Substitutions in a Minibinder Against a DHHA1 Domain-Containing Protein

The target comes from a DHHA1 domain-containing protein of flowering plants (Mesangiospermae): MQKAVKVATEMADTAIADGKAFCISPIDVGLDPAAAREAVVKVMEKKGLPIMVFSKDAVTNKAVVYAGVPVNGDTSKGLEVSEWLTAALGPIKGRCGKGKGGLAQGQGTHATHMKEAMDIATEFASMKLR

The starting design is a 91-residue minibinder: SEEEELREIRRLARRVVEAFRRLGISEAAAEKVEEAVEKGYPFLIFDPRTGKLYVDPAFGGEDAFEDEEAREFAIEQLRQVLRELEEAERQ

Predicted structure:
Amino acid sequence: MQKAVKVATEMADTAIADGKAFCISPIDVGLDPAAAREAVVKVMEKKGLPIMVFSKDAVTNKAVVYAGVPVNGDTSKGLEVSEWLTAALGPIKGRCGKGKGGLAQGQGTHATHMKEAMDIATEFASMKLR
Amino acid sequence: SEEEELREIRRLARRVVEAFRRLGISEAAAEKVEEAVEKGYPFLIFDPRTGKLYVDPAFGGEDAFEDEEAREFAIEQLRQVLRELEEAERQ
């Protein structure tokens, strides 16, 4: 639980040091959406940037994906959390619900394609936040 | 329609709850399904490895199922859980 928050925070720090306006982070919380949400919320509180976290379970080939976009300031320009998550979920055959308050959640059943999903999430956010 | 989708949600949830109880996998998971329908939590994911069903109340609430997208999402999630339980029953 708290280890996932630490990993996501370190990934966010790396993204900031690299000059990125968003963070994409794998985490290891299995299929637990509450743990994934905590990582997203804590990173947004501490660092103030959009973040998407991915957690997979290799045995079931399922993944949980959680995204957050701060609802204030420059970080909300052009990046809408539900659109971002929907784009990322494509490679893992995922679905998400409608986002709320800058947060959105989804799950997919082709977790072996998670790297491609993370690449699409990166491309989407890079284009929207230019 | 909204009424048709709500009836489908309730029907699927009853089948899922019955399957959980019949298979003896987890009463806690069955209670989580009942809670999700009662309180309007459209996100559900089942982990057959642990027998745990997760819900996410952060996106739910009394009026959540007034939204068509939420109802369709819940239906899809319940169908997925039911497929997984029926597959487990055959083994």

Every structure and binding effect here comes from computation rather than measurement.

The target site offers nonpolar L31, P33 and V64, polar Y66, Q105 and Q107, charged R37, D57 and K62, and a glycine-rich loop from R95 to K100. Each variant is compared with the parent sequence, the best design up to that point.

Is the interaction with the target likely to be reinforced by Y54K with F59P?

Result: No, the predicted interaction is badly undermined. The binder's strand residue Y54 lies against target L31, D32 and P33, whereas lysine only grazes the first two. Proline at loop position 59 loses target A104 and Q105. Either missing ring could be responsible.

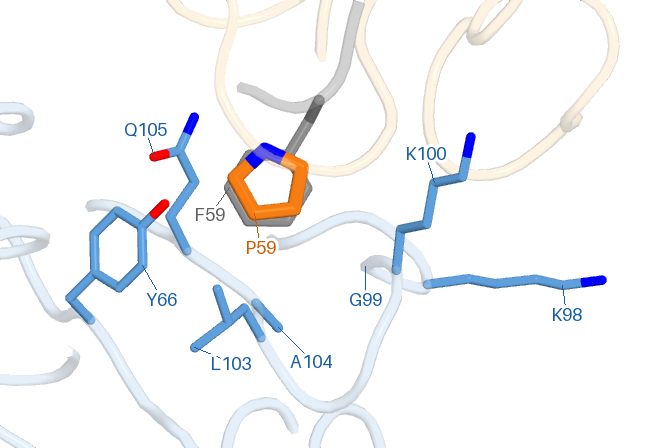
F59P is shown with the old side chain gray, the new one orange, and target residues including Y66, L103 and Q105 blue. Dashes in these pictures mark polar contacts in a single prediction; only those that persist from model to model count as bonds in the text.

Does L44I with F59K hurt predicted binding?

Result: Yes, predicted binding suffers greatly. In the parent, L44 hydrogen-bonds through its backbone to target Q107, and F59 rests against target Y66 and L103. The variant cannot be placed reliably, so its contacts offer no explanation.

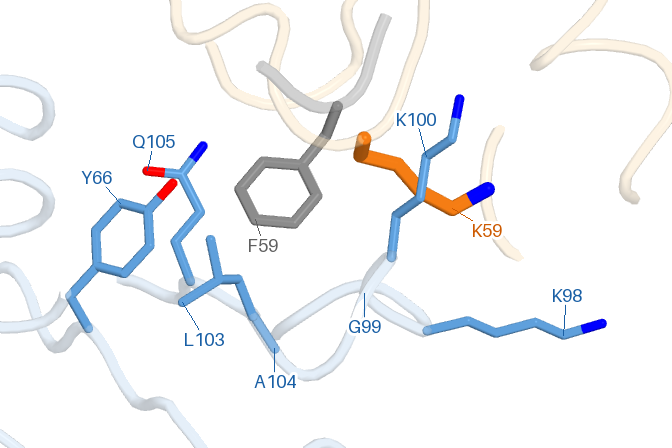
F59K is shown with target Y66, K100 and L103.

Could F59Q cost the binder some of its modelled grip?

Result: No, the modelled grip tightens, and F59Q enters the parent sequence. Glutamine trades the ring's broad packing for a hydrogen bond to the target's L103 backbone, while still touching A104. Binder G60 gains a backbone hydrogen bond to target K100. An amide may suit this exposed backbone better than a ring without polar groups.

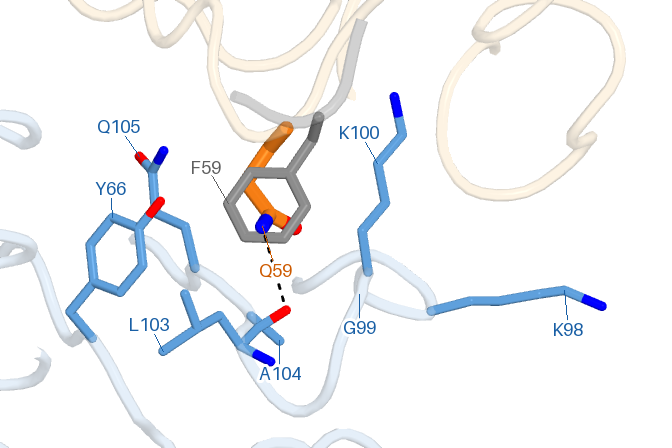
F59Q is shown with target K100, L103 and A104.

Would the variant with I45H and D47I be predicted to bind more weakly than the parent sequence, or more strongly?

Result: Much more weakly, by prediction. Both positions lie on the binder's first strand, where I45 nestles among target L31, K62, V64 and Q107, and D47 touches L31. No dependable binding mode emerges, and the two effects cannot be separated.

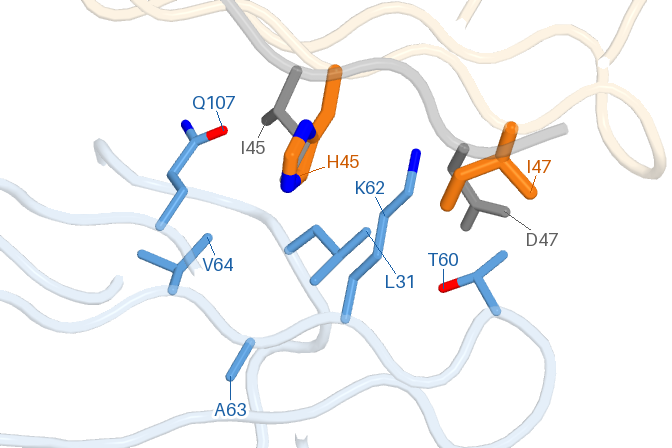
I45H and D47I are shown with target L31, K62, V64 and Q107.

Is F46E with Y54H a gain or a loss for predicted binding, in your view?

Result: Seemingly a large loss, with no trustworthy model of the complex. The parent's F46 bonds through its backbone to target K62, and Y54 covers target L31 to P33. Losing these large aromatics may unsettle the binder's strands or their packing.

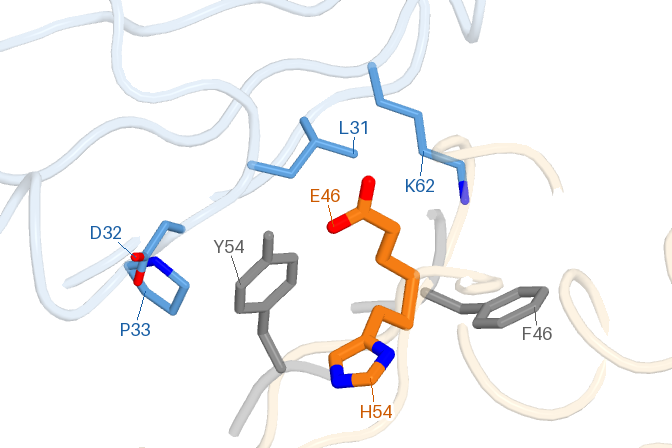
Y54H and F46E, laid onto the parent's pose, are shown with target L31, D32, P33 and K62.

Is the interaction likely to be reinforced by F43P?

Result: No, the computed interaction is severely undermined. Binder loop residue F43 touches target G97, and the variant has no clear placement. Proline restricts the backbone, perhaps disturbing the hydrogen bond between neighboring L44 and target Q107.

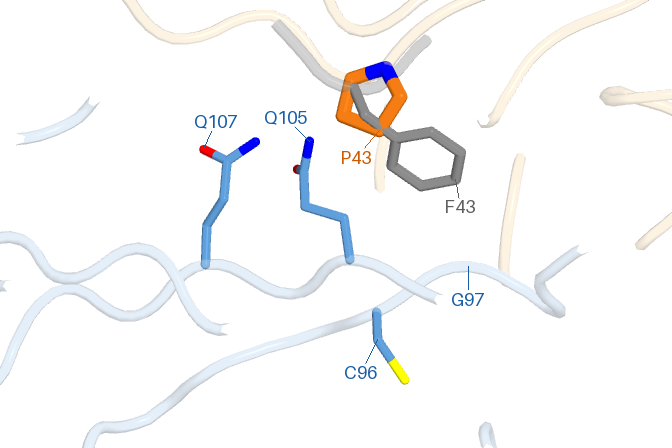
F43P is shown with target C96, G97, Q105 and Q107.

Does D67Y hurt predicted binding?

Result: Yes, predicted binding falls sharply. Both side chains at this binder loop position touch target K98, and contacts even grow elsewhere, so packing does not explain the result. Losing a negative charge beside that lysine may matter.

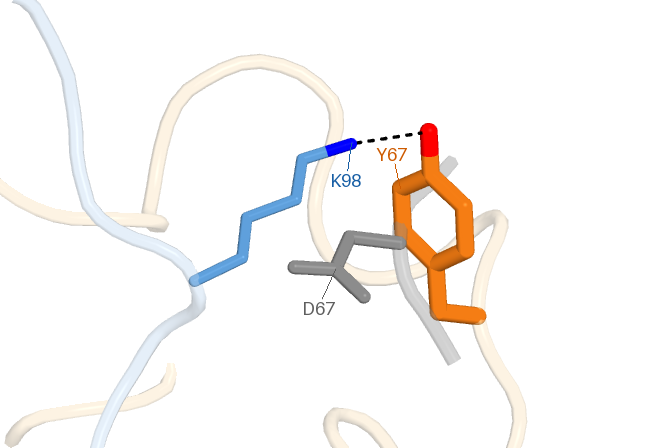
D67Y is shown with target K98.

Could D47Y cost the binder some of its modelled grip?

Result: Yes, the modelled grip loosens greatly, leaving no convincing arrangement of the two proteins. Binder D47 touches target L31 and sits near target D57, a like charge. Removing that repulsion sounds attractive, but tyrosine may be too bulky here, or the aspartate may support the binder's own fold.

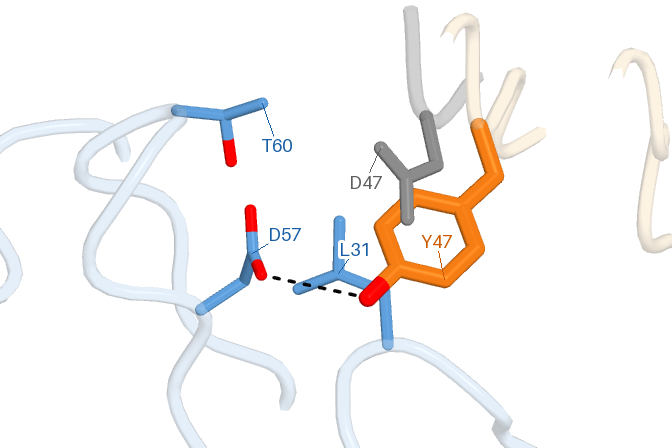
D47Y is shown with target L31, D57 and T60.

Would the D67G variant have weaker predicted binding than the parent sequence, or stronger?

Result: Weaker, by prediction, though the drop is smaller than with D67Y. Glycine gives up the contact with target K98, and binder E72 loses a salt bridge to target R95. Both replacements fit a preference for an acid at position 67, facing this positively charged loop.

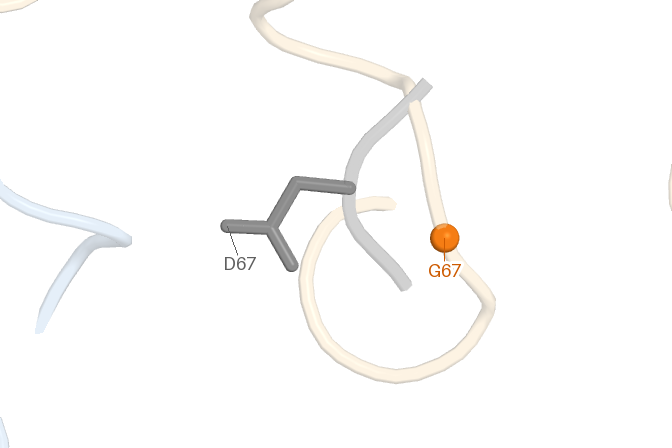
D67G is shown with the old binder laid onto the new pose and no target residue close enough to draw.

Would you call I45K a gain or a loss for predicted binding?

Result: Seemingly a large loss, and the variant's position on the target is uncertain. The parent's isoleucine meets target L31 and V64, nonpolar side chains that would probably give a buried charge little compensation for leaving water. The earlier variant carrying polar histidine here fits that reading.

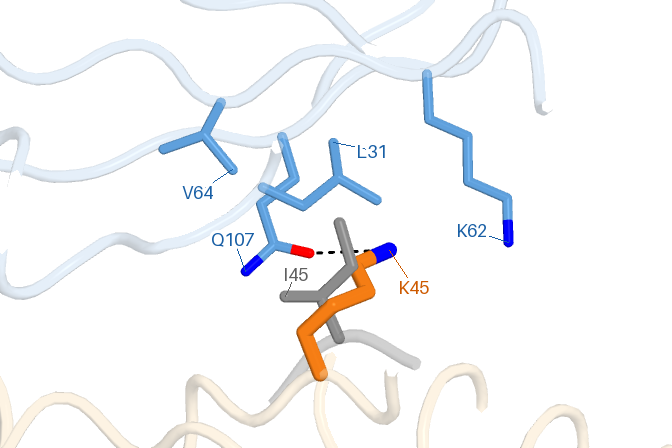
I45K is shown with target L31, K62, V64 and Q107.

Is the interaction likely to be reinforced by F43A with Q77N?

Result: Yes, the predicted interaction is reinforced, and both substitutions join the parent sequence. Binder F43 touches target G97, and helix residue Q77 hydrogen-bonds to target Q107. Their shorter replacements only brush Q107, with alanine also grazing Q105. Elsewhere, binder I45 trades target K62 for P33, binder D67 forms a salt bridge with target K98, and binder E69 reaches the same lysine, although binder E72 loses its bridge to target R95. Smaller side chains may let the surfaces settle differently, but neither substitution can be credited alone.

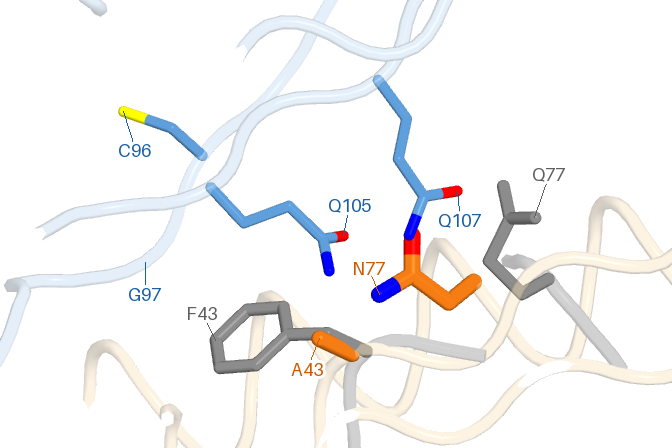
F43A and Q77N are shown with target C96, G97, Q105 and Q107.

Does V33L hurt predicted binding?

Result: No, predicted binding is essentially unchanged, and the parent keeps valine. This position lies in the binder's second helix, where neither side chain makes lasting contact with the target. The fold presumably tolerates one nonpolar residue in place of another.

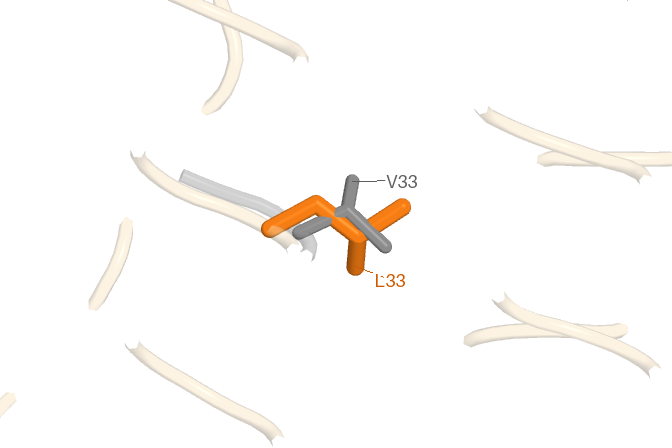
V33L is shown with no target residue close enough to draw.

Could A58E with Q59F cost the binder some of its modelled grip?

Result: Yes, the modelled grip loosens a great deal. Glutamate at binder loop position 58 touches target R37 as alanine does, without forming a salt bridge. Phenylalanine regains its broad packing but loses the hydrogen bond to target L103, and binder G60 loses its bond to target K100. This agrees with the earlier preference for glutamine, though A58E may contribute.

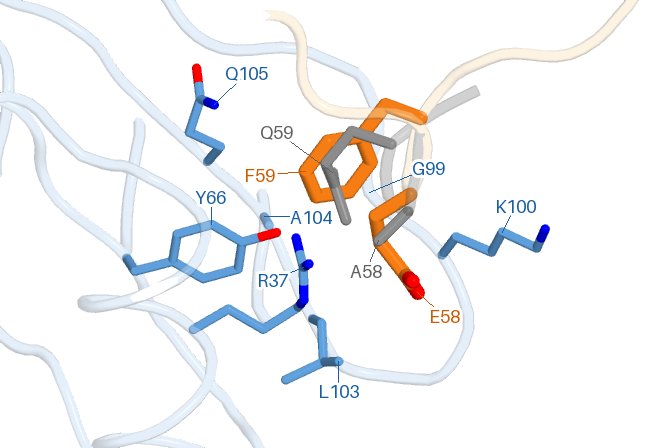
Q59F and A58E are shown with target R37, Y66, K100 and L103.

Would the variant with L44S and Q59T have weaker predicted binding than the parent sequence, or stronger?

Result: Far weaker, by prediction, with no reliable placement. Threonine may be too short to reach the target's L103 backbone as glutamine does. Serine could in principle keep L44's backbone bond to target Q107, but the leucine side chain may help hold that binder loop in shape.

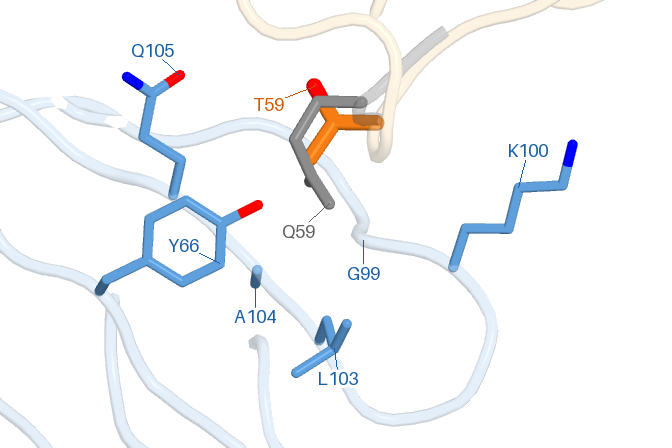
Q59T is shown with target Y66, K100, L103 and A104.

Is F46E with A58V a gain or a loss for predicted binding, in your view?

Result: Seemingly a heavy loss, and the complex is too uncertain to inspect. Valine adds bulk where binder A58 meets target R37. Both variants containing F46E fare badly, hinting that the ring supports the strand bonded to target K62, but neither isolates that substitution.

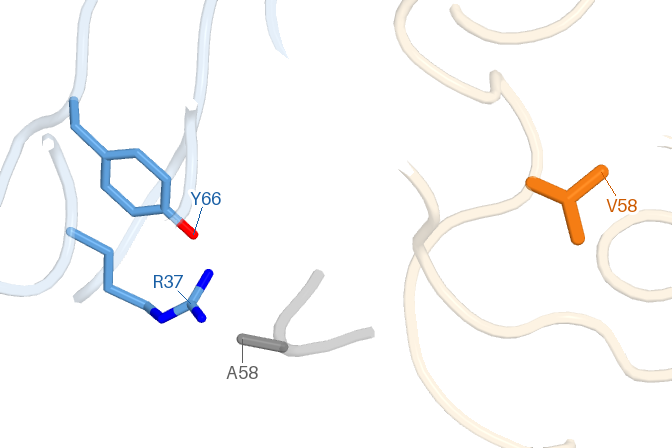
A58V, laid onto the parent's pose, is shown with target R37 and Y66.

Is the interaction likely to be reinforced by D47A with F73N?

Result: No, the computed interaction is greatly undermined. Alanine keeps the contact with target L31 and removes the like charge near D57. Binder helix residue F73 lies across target R95, C96 and G97, whereas asparagine hydrogen-bonds to R95 and the C96 backbone. Binder D56 also loses its bond to target Q105. The new hydrogen bonds may not repay the lost packing, or D47 may matter more than its contacts suggest.

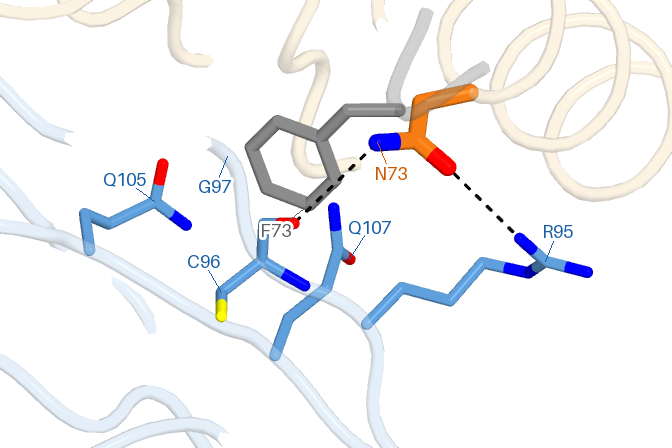
F73N is shown with target R95, C96 and G97.

Does D56N with E76K hurt predicted binding?

Result: Yes, predicted binding drops steeply, and no clear binding mode remains. In the parent, loop residue D56 forms a salt bridge with target R37 and hydrogen bonds with Y66 and Q105, while helix residue E76 lies against target R95. Neutralizing one acid and reversing the other's charge probably suits those arginines poorly.

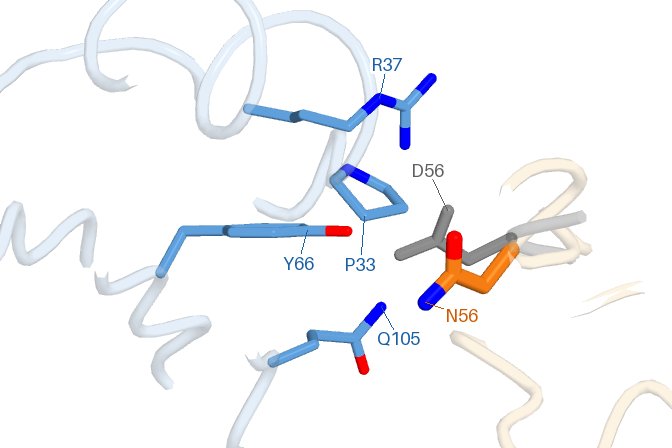
D56N, laid onto the parent's pose, is shown with target P33, R37, Y66 and Q105.

Could F46Y with Q59Y cost the binder some of its modelled grip?

Result: Yes, the modelled grip loosens severely. Binder Y46 keeps the backbone bond to target K62, while Y59 bonds to the target's G97 backbone instead of L103. Binder D56 loses its links to target R37 and Q105, and binder G60 its bond to target K100. These changes suggest that the larger ring displaces the binder loop, although F46Y could share the blame.

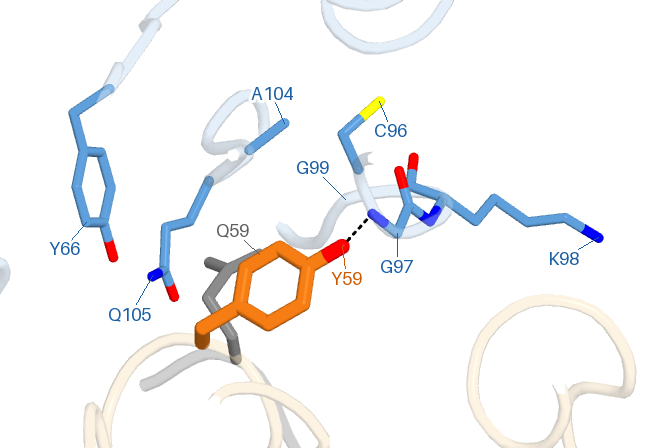
Q59Y is shown with target G97, G99, A104 and Q105.

Would the variant with A58G and Q59R have weaker predicted binding than the parent sequence, or stronger?

Result: Much weaker, by prediction. Glycine leaves target R37 and only skims Y66 and Q105. Arginine bonds to the target's K100 backbone instead of L103, and the bonds from binder D56 to target Q105 and binder G60 to target K100 disappear. Added flexibility or a positive charge beside a lysine may be responsible.

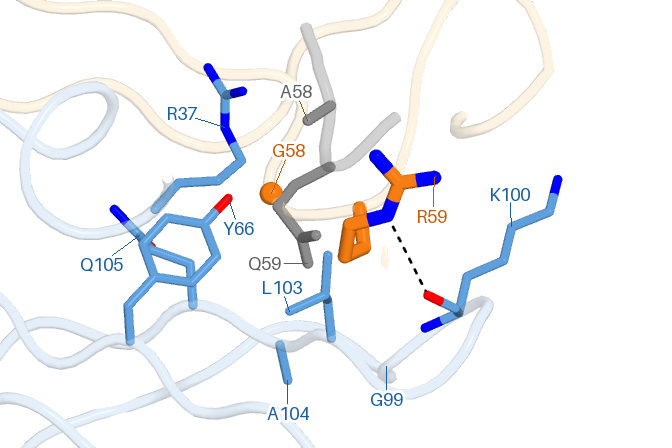
Q59R and A58G are shown with target R37, Y66, K100, L103 and Q105.

The best design carries F43A, F59Q and Q77N, and is predicted to bind far better than the starting design: SEEEELREIRRLARRVVEAFRRLGISEAAAEKVEEAVEKGYPALIFDPRTGKLYVDPAQGGEDAFEDEEAREFAIENLRQVLRELEEAERQ

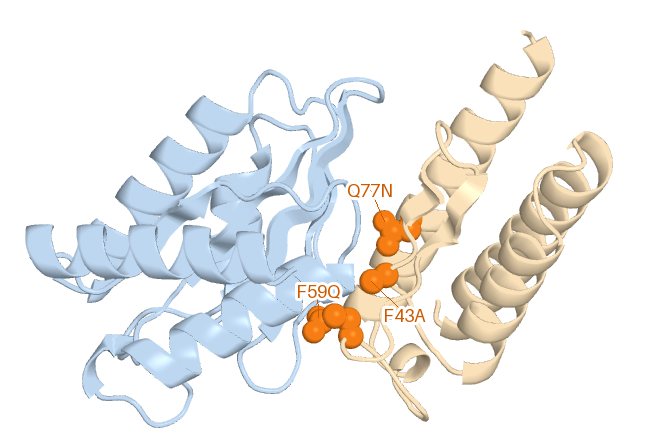
The final complex is shown with the target pale blue, the binder pale orange, and the side chains from F43A, F59Q and Q77N as orange spheres.

What, then, does this target want from a binder? The predictions favor backbone hydrogen bonds from binder L44 and F46 to target Q107 and K62, with nonpolar I45 and probably aromatic Y54 covering the target's L31 and P33 patch. They favor acids at binder positions 56 and 67, facing target R37 and K98, and glutamine at 59 to reach the target's L103 backbone. Smaller residues at binder positions 43 and 77 are favored as a pair, with F73 retained against the target's R95 to G97 loop.

The predictions disfavor proline at binder position 43, lysine at 45, tyrosine at 47, and tyrosine or glycine at 67. Paired substitutions also caution, less directly, against replacing binder L44, F46, Y54, D56, A58, F73 or E76. At position 59, they prefer a well-placed amide to the broader packing of a ring.